User: What is the target?

Reply: It is a multiubiquitin domain-containing protein from Alphaproteobacteria, or possibly one domain of it.

User: Here are the sequences.

Target: MPSQFQFNVNGVEYVTNDQLVSGREIRTAANLVPSSDFVLIELGDKTSRSVGLEEMVDLSQGTGAFLSFEGDRVFTLTINERGYEWGSATISAANIRRYASIPEDHDLFLDNDADKPIEADGEVNLGRKGAERIVSKPKEKVKIFVNTREKFVDPGRISFSQVVRLAFPELPVGPNTSFTVSYLKGPDDKPEGTLVEGESVKVRKGMRFNVSATDKS

Starting minibinder, 71 residues: SEALEELRRMLRELEEEAQRALRDPRFKEAFFAKMRQVKRYVRRHPSEEIRQEFVEFYREYRHMFRAIQRQ

Modelled complex:
Amino acid sequence: MPSQFQFNVNGVEYVTNDQLVSGREIRTAANLVPSSDFVLIELGDKTSRSVGLEEMVDLSQGTGAFLSFEGDRVFTLTINERGYEWGSATISAANIRRYASIPEDHDLFLDNDADKPIEADGEVNLGRKGAERIVSKPKEKVKIFVNTREKFVDPGRISFSQVVRLAFPELPVGPNTSFTVSYLKGPDDKPEGTLVEGESVKVRKGMRFNVSATDKS
Amino acid sequence: SEALEELRRMLRELEEEAQRALRDPRFKEAFFAKMRQVKRYVRRHPSEEIRQEFVEFYREYRHMFRAIQRQ
Repeated sequence: MPSQFQFNVNGVEYVTNDQLVSGREIRTAANLVPSSDFVLIELGDKTSRSVGLEEMVDLSQGTGAFLSFEGDRVFTLTINERGYEWGSATISAANIRRYASIPEDHDLFLDNDADKPIEADGEVNLGRKGAERIVSKPKEKVKIFVNTREKFVDPGRISFSQVVRLAFPELPVGPNTSFTVSYLKGPDDKPEGTLVEGESVKVRKGMRFNVSATDKS
Repeated sequence: SEALEELRRMLRELEEEAQRALRDPRFKEAFFAKMRQVKRYVRRHPSEEIRQEFVEFYREYRHMFRAIQRQ
């Protein structure tokens, strides 16, 4: 049996007997014709690059994963000092995170607007001058109080067990210890309340937790 | 083998055409035509030896070929 190689375009799988395929052949296989009307982007680990019509791709070495875009223009951007190519005038924040492997605990910023994070459901315009450089930074910690002591935590939600560990970082948790967790200055929809095991609450700057430990016997 | 020796001759010619296309973009299409000719030869002579020779050649010169494409 002849060797078979695989690739996908826009998530659809194709097979070929050729190890080296041209960008024209990839487009033709995916019914992207006339081939000159489409930009083809090869996706890799922290890479995305255009594939020219006569450029060869070695299907044994790469991801074999491609995206196509209608048009004839390749756009460029940098993400954390690494260069990327794209086939549309805009790229979503989701795609930036995916193809540049951006951690969940980081925000994205345009390099020339470091005070305003790119929204999670936002897009970046690649046709504008100065919008083509993107950096990621760790999310700022949020100051809260646990039993009157300052703590700095990740934004978002905090769980019962996380709060207990902040209150009693050295205490082993066992079946004979019960904890009570209450809070003040919480989120707008529930500014004060309690947490039980398995629950979490949205963190707010200046939120105050009180944690008590009770020995069960 | 006779097929492998012919491929090597074709690859030497392809390299020469690539050098011309780098120096003078007017030879760009002739280079791509030669590349397609080589690829057709590889398809008509399916063996591991032939495929490996072509792949190794491409890997060695891929930066040059990409530069020609982007001219």

Where is the site?

Reply: The binder's second and third helices face target strands and loops, with hydrophobic L20 and M56 amid acidic D18, E25, E54, E55, D58 and E85. All structures and outcomes here are computed, not measured.

User: Each swap changes the parent, the best design so far. Which ranks higher, R66->H or the parent?

Reply: Binder R66 forms salt bridges with target E55 and E85 and hydrogen-bonds to S50's backbone, near positive R49. The designs are predicted to be equivalent. Histidine makes no steady contact; relief from R49's repulsion may offset the lost bonds.

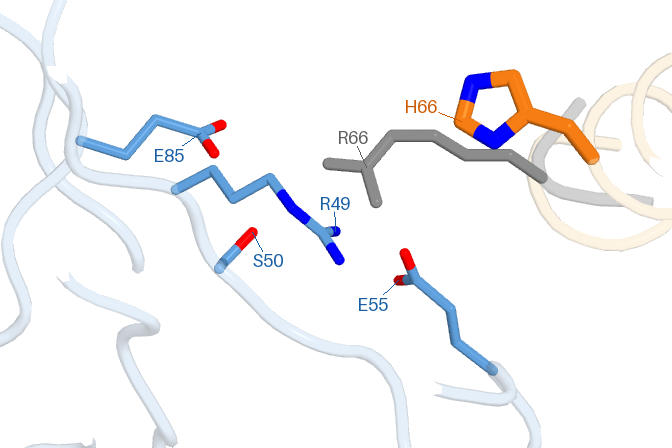
R66->H beside target R49, S50, E55 and E85, with the old side chain gray, the new orange and target residues blue. Throughout, dashed lines are the polar contacts of just the one model drawn; the text goes by what most predictions agree on, which may be fewer bonds.

User: Is K39->G expected to engage the target more strongly?

Reply: Binder K39 pairs with target D18 and E25, hydrogen-bonds to L20's backbone and packs against M56. Predicted binding is far weaker. Glycine loses all of this, probably removing a central anchor, and may also loosen the helix.

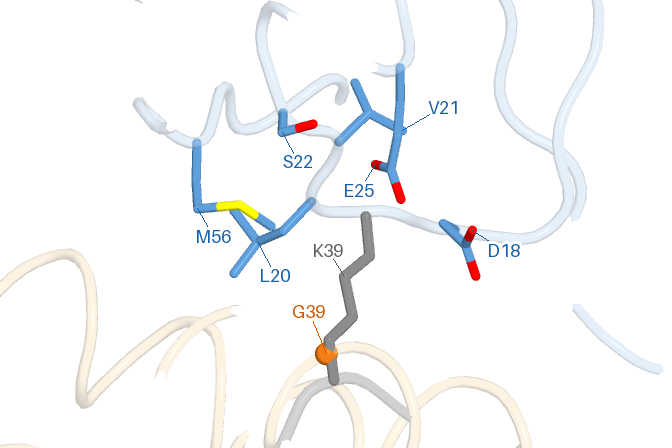
K39->G near target D18, L20, E25 and M56.

User: Is K39->R + Y58->M favorable?

Reply: Alongside that lysine, binder Y58 rests on target L20 and M56 and hydrogen-bonds to M56's backbone. The pair is predicted to be unfavorable. Arginine misses target D18, and methionine keeps the packing without the hydrogen bond. Either swap could be responsible.

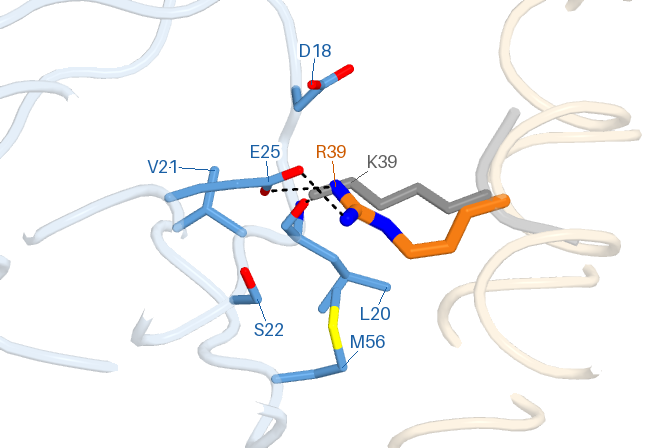
K39->R near target D18, L20, E25 and M56.

User: I claim M35->E + R59->Q is predicted to bind better. Do you agree?

Reply: Binder M35 lies against target M56, while R59 pairs with target D58 and hydrogen-bonds to S60. I disagree: it is expected to bind worse. Glutamate still touches M56, and glutamine hydrogen-bonds to D58. Placing an acid against a hydrophobic side chain may be costly, as may losing the salt bridge.

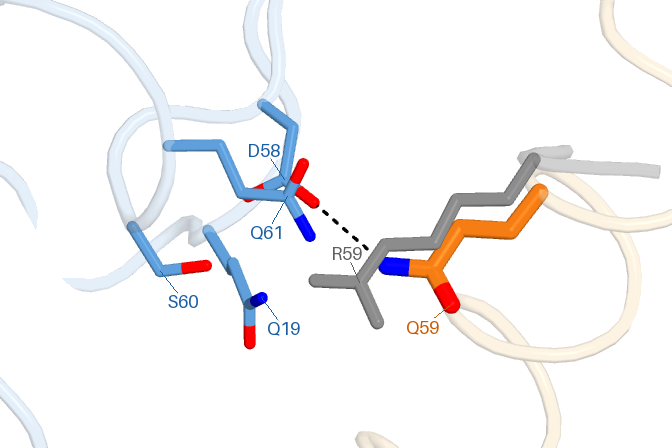
R59->Q near target D58 and S60.

User: Does Y58->I + Q69->A leave predicted binding unchanged?

Reply: Binder Y58 spans target L20 and M56; Q69 touches target G52 and hydrogen-bonds to E54's backbone. Modelled binding goes down. Isoleucine reaches only L20 and alanine has no steady partner, so both shorter side chains may contribute.

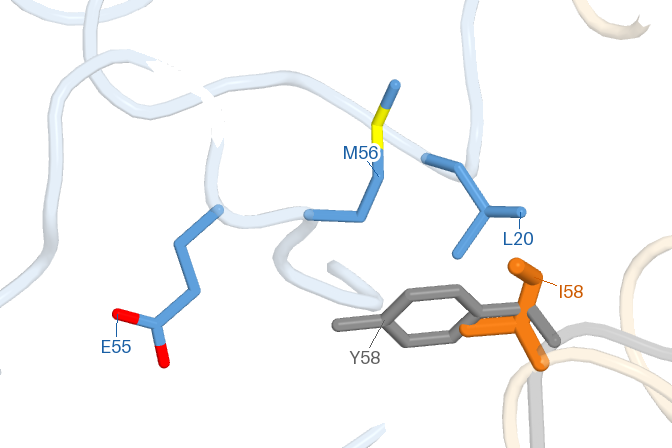
Y58->I near target L20 and M56.

User: Would ordering K39->R + R66->E give me a better predicted binder?

Reply: Both original residues pair with target acids, K39 with D18 and E25, and R66 with E55 and E85. The prediction is a worse binder. Arginine retains the lysine's contacts, while glutamate sits near target E55 and may be repelled. The two effects aren't separated.

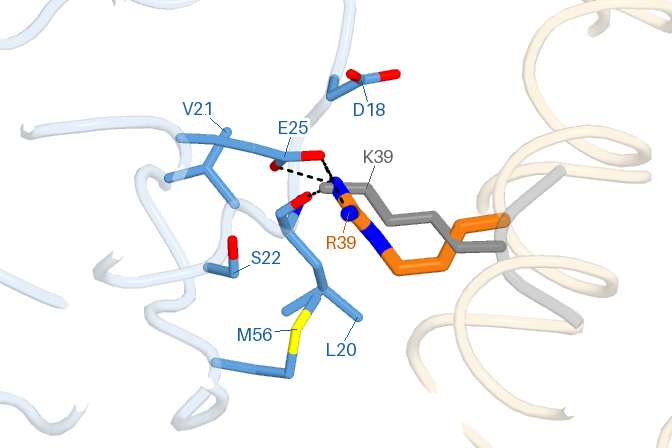
K39->R near target D18, L20, E25 and M56.

User: How does F54->W rank against the parent?

Reply: Binder F54 packs against target L20. The variant appears stronger in the predictions and becomes the parent. Tryptophan keeps the same partner, and its larger ring plausibly covers more of that hydrophobic surface.

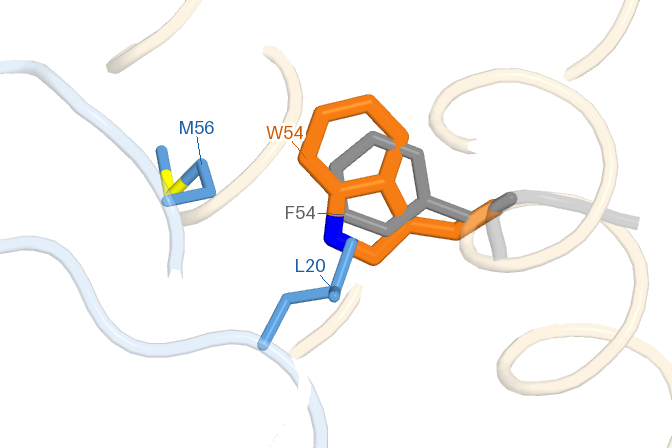
F54->W near target L20 and M56.

User: Will R59->M strengthen the modelled interaction?

Reply: In this parent, binder R59 only grazes target D58. Predicted strength is about the same, so the parent stays. Methionine packs against D58, suggesting the positive charge is dispensable here.

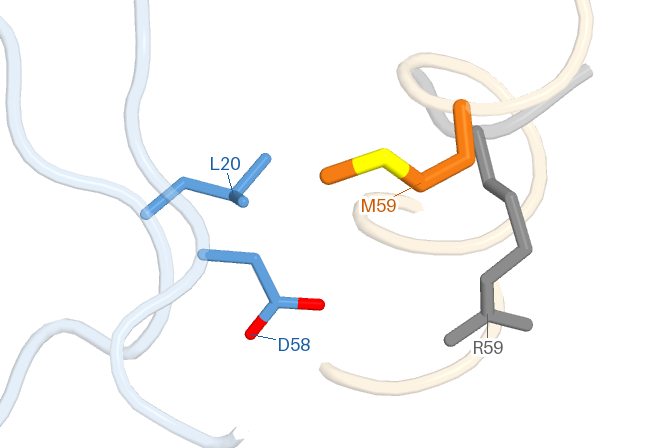
R59->M near target L20 and D58.

User: Is Y58->A a favorable change?

Reply: Binder Y58 still covers target L20 and M56, with its hydrogen bond intact. The swap is computed to be highly unfavorable. Alanine scarcely reaches L20 and loses M56, probably leaving a gap in the hydrophobic center.

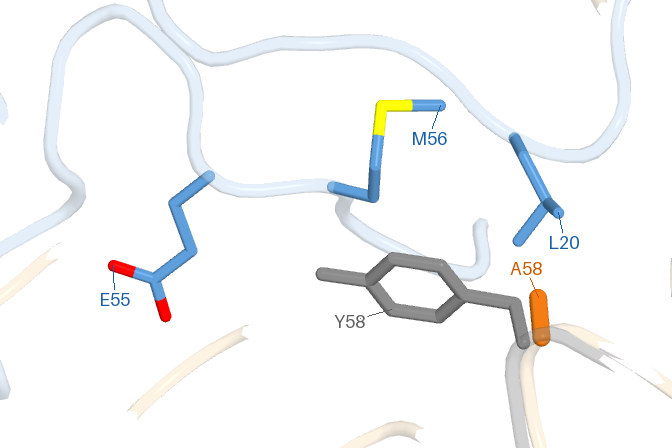
Y58->A near target L20 and M56.

User: Suppose I say K39->R alone is expected to bind better. Would you agree?

Reply: Here binder K39 contacts target E25, M56 and L20's backbone. I disagree: predicted binding is worse. Arginine keeps these and adds a salt bridge to target D18, but binder M35 loses target M56. Its bulkier tip may disturb nearby packing despite having a suitable charge.

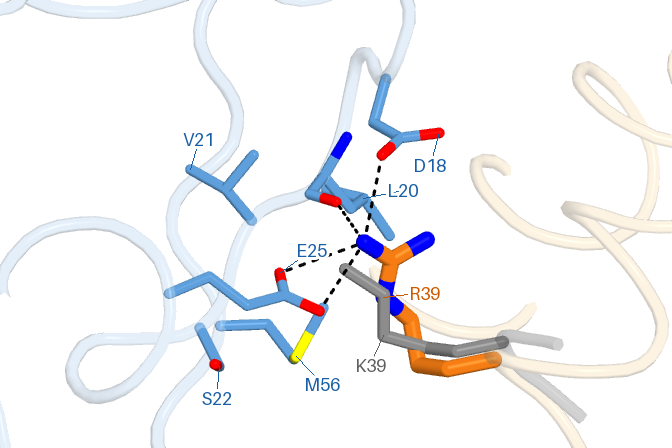
K39->R near target D18, L20, E25 and M56.

User: Is computed binding unchanged with F32->L + Y58->L?

Reply: Binder F32 leans on target E54, and Y58 on target L20 and M56. Predicted binding drops sharply. The binder cannot be placed reliably, so its new contacts are unknown. Losing two aromatic rings may remove too much packing.

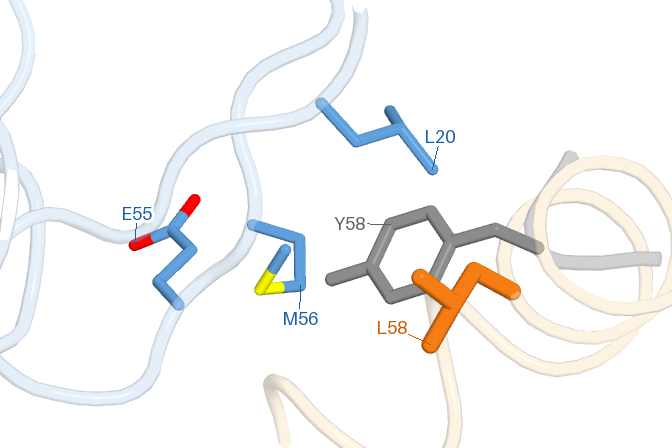
Y58->L near target L20 and M56.

User: Would M35->F + K39->R be a better design to order?

Reply: Both original residues touch target M56, with K39 also bonding to target E25 and L20. It is expected to be worse. The replacements keep those contacts, but binder R36 loses its salt bridge to target E54. Arginine's earlier result could explain this, leaving phenylalanine's effect unclear.

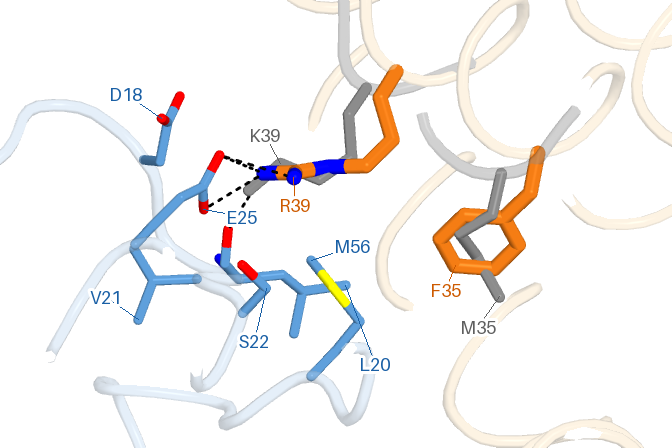
M35->F + K39->R near target L20, E25 and M56.

User: Which is predicted to bind more strongly, R62->L + Q69->N or the parent?

Reply: Binder R62 has no steady target contact; Q69 hydrogen-bonds to target E54's backbone and touches E55. The variant is predicted to be stronger, and both swaps carry forward. Leucine has no steady partner either, asparagine keeps only E55, and binder R59 regains its hydrogen bond to target S60. These contacts don't clearly explain the gain, and neither swap can be credited alone.

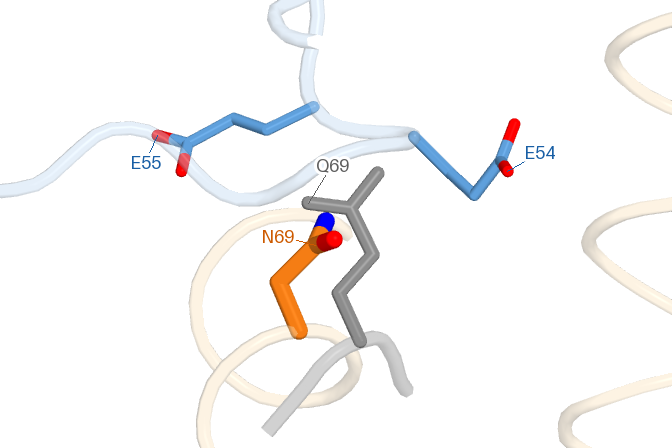
Q69->N near target E54 and E55.

User: Is M35->I + R51->F expected to hold the target more strongly?

Reply: Binder M35 touches target M56, and R51 hydrogen-bonds to target Q19. The modelled hold is much weaker. Isoleucine still meets M56, but phenylalanine finds no steady partner. The lost polar contact may matter, though isoleucine could also fit less well.

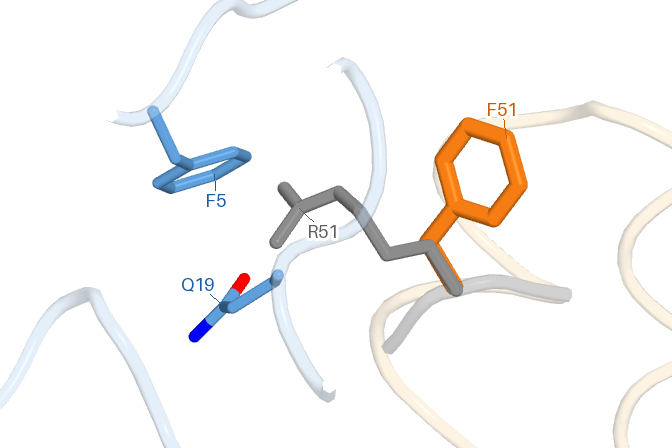
R51->F near target F5 and Q19.

User: Would you call R51->W + R66->L favorable?

Reply: Binder R51 bonds to target Q19, while R66 pairs with target E55 near R49. The prediction is strongly unfavorable. No dependable binding arrangement emerges. Since position 66 tolerated histidine earlier, suspicion falls on the aromatic at 51, but that swap isn't isolated.

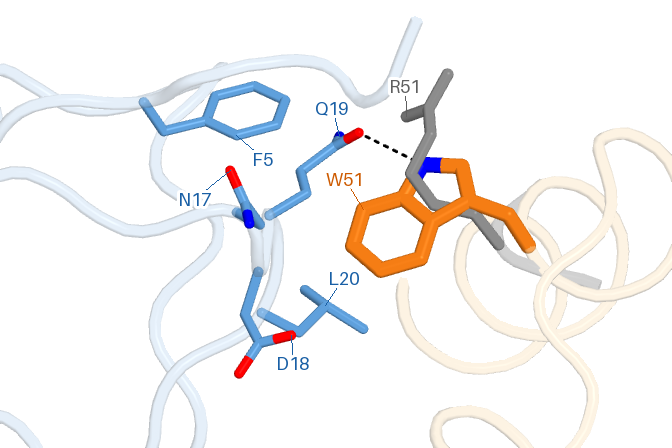
R51->W near target F5, D18 and Q19.

User: My claim is that R36->N + R70->N improves predicted binding. Agree or disagree?

Reply: Binder R36 pairs with target E54 near R24; R70 pairs with target E85 and hydrogen-bonds to S50 near R49. I disagree: computed binding is far worse. N36 just brushes E54, N70 has no steady contact, and binder K39 loses its bonds to target D18 and L20. Short, neutral side chains probably cannot replace these long-reaching salt bridges.

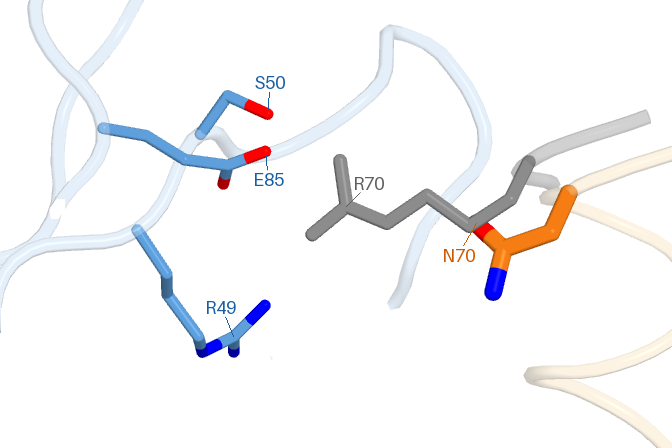
R70->N near target R49, S50 and E85.

User: Does L22->Y + Y58->F leave modelled binding as it is?

Reply: Binder L22, in the first helix, has no steady target contact; Y58 packs on target L20 and M56 and hydrogen-bonds to M56's backbone. Predicted binding goes up, making this the parent. Y22 also lacks a steady partner, while F58 keeps both packing contacts without the hydrogen bond. The ring seems to matter more than the hydroxyl, although either swap could supply the gain.

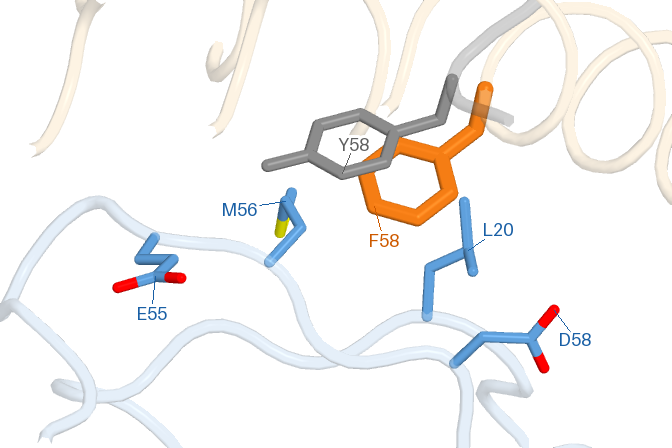
Y58->F near target L20 and M56.

User: Which design is best overall?

Reply: The one carrying L22->Y + F54->W + Y58->F + R62->L + Q69->N. It is predicted to bind far better than the start, with a confidently modelled interface.

Final sequence: SEALEELRRMLRELEEEAQRAYRDPRFKEAFFAKMRQVKRYVRRHPSEEIRQEWVEFFREYLHMFRAINRQ

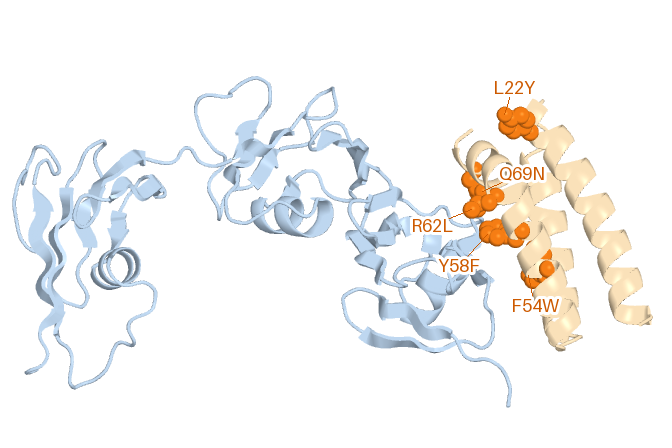
The final complex, with the target pale blue, the binder pale orange and side chains changed from the start as orange spheres.

User: So what does this target want from a binder?

Reply: The predictions favor aromatic cover for its hydrophobic patch: tryptophan at binder 54 over target L20, and phenylalanine or tyrosine at 58 across L20 and M56, with binder M35 and V55 packing alongside. Around that, they favor positive side chains facing target acids. Lysine at binder 39 is the clearest case, sharing D18 and E25 with binder R43. They also support keeping binder R36, R70 and R51, facing target E54, E85 and Q19 respectively, though those were changed only in paired swaps. Binder 59 and 66 look more tolerant.

The predictions argue against glycine or arginine at 39 and alanine at 58. Less certainly, they argue against other nonaromatic residues at 58, aromatics at 51 and added acids at 35 or 66.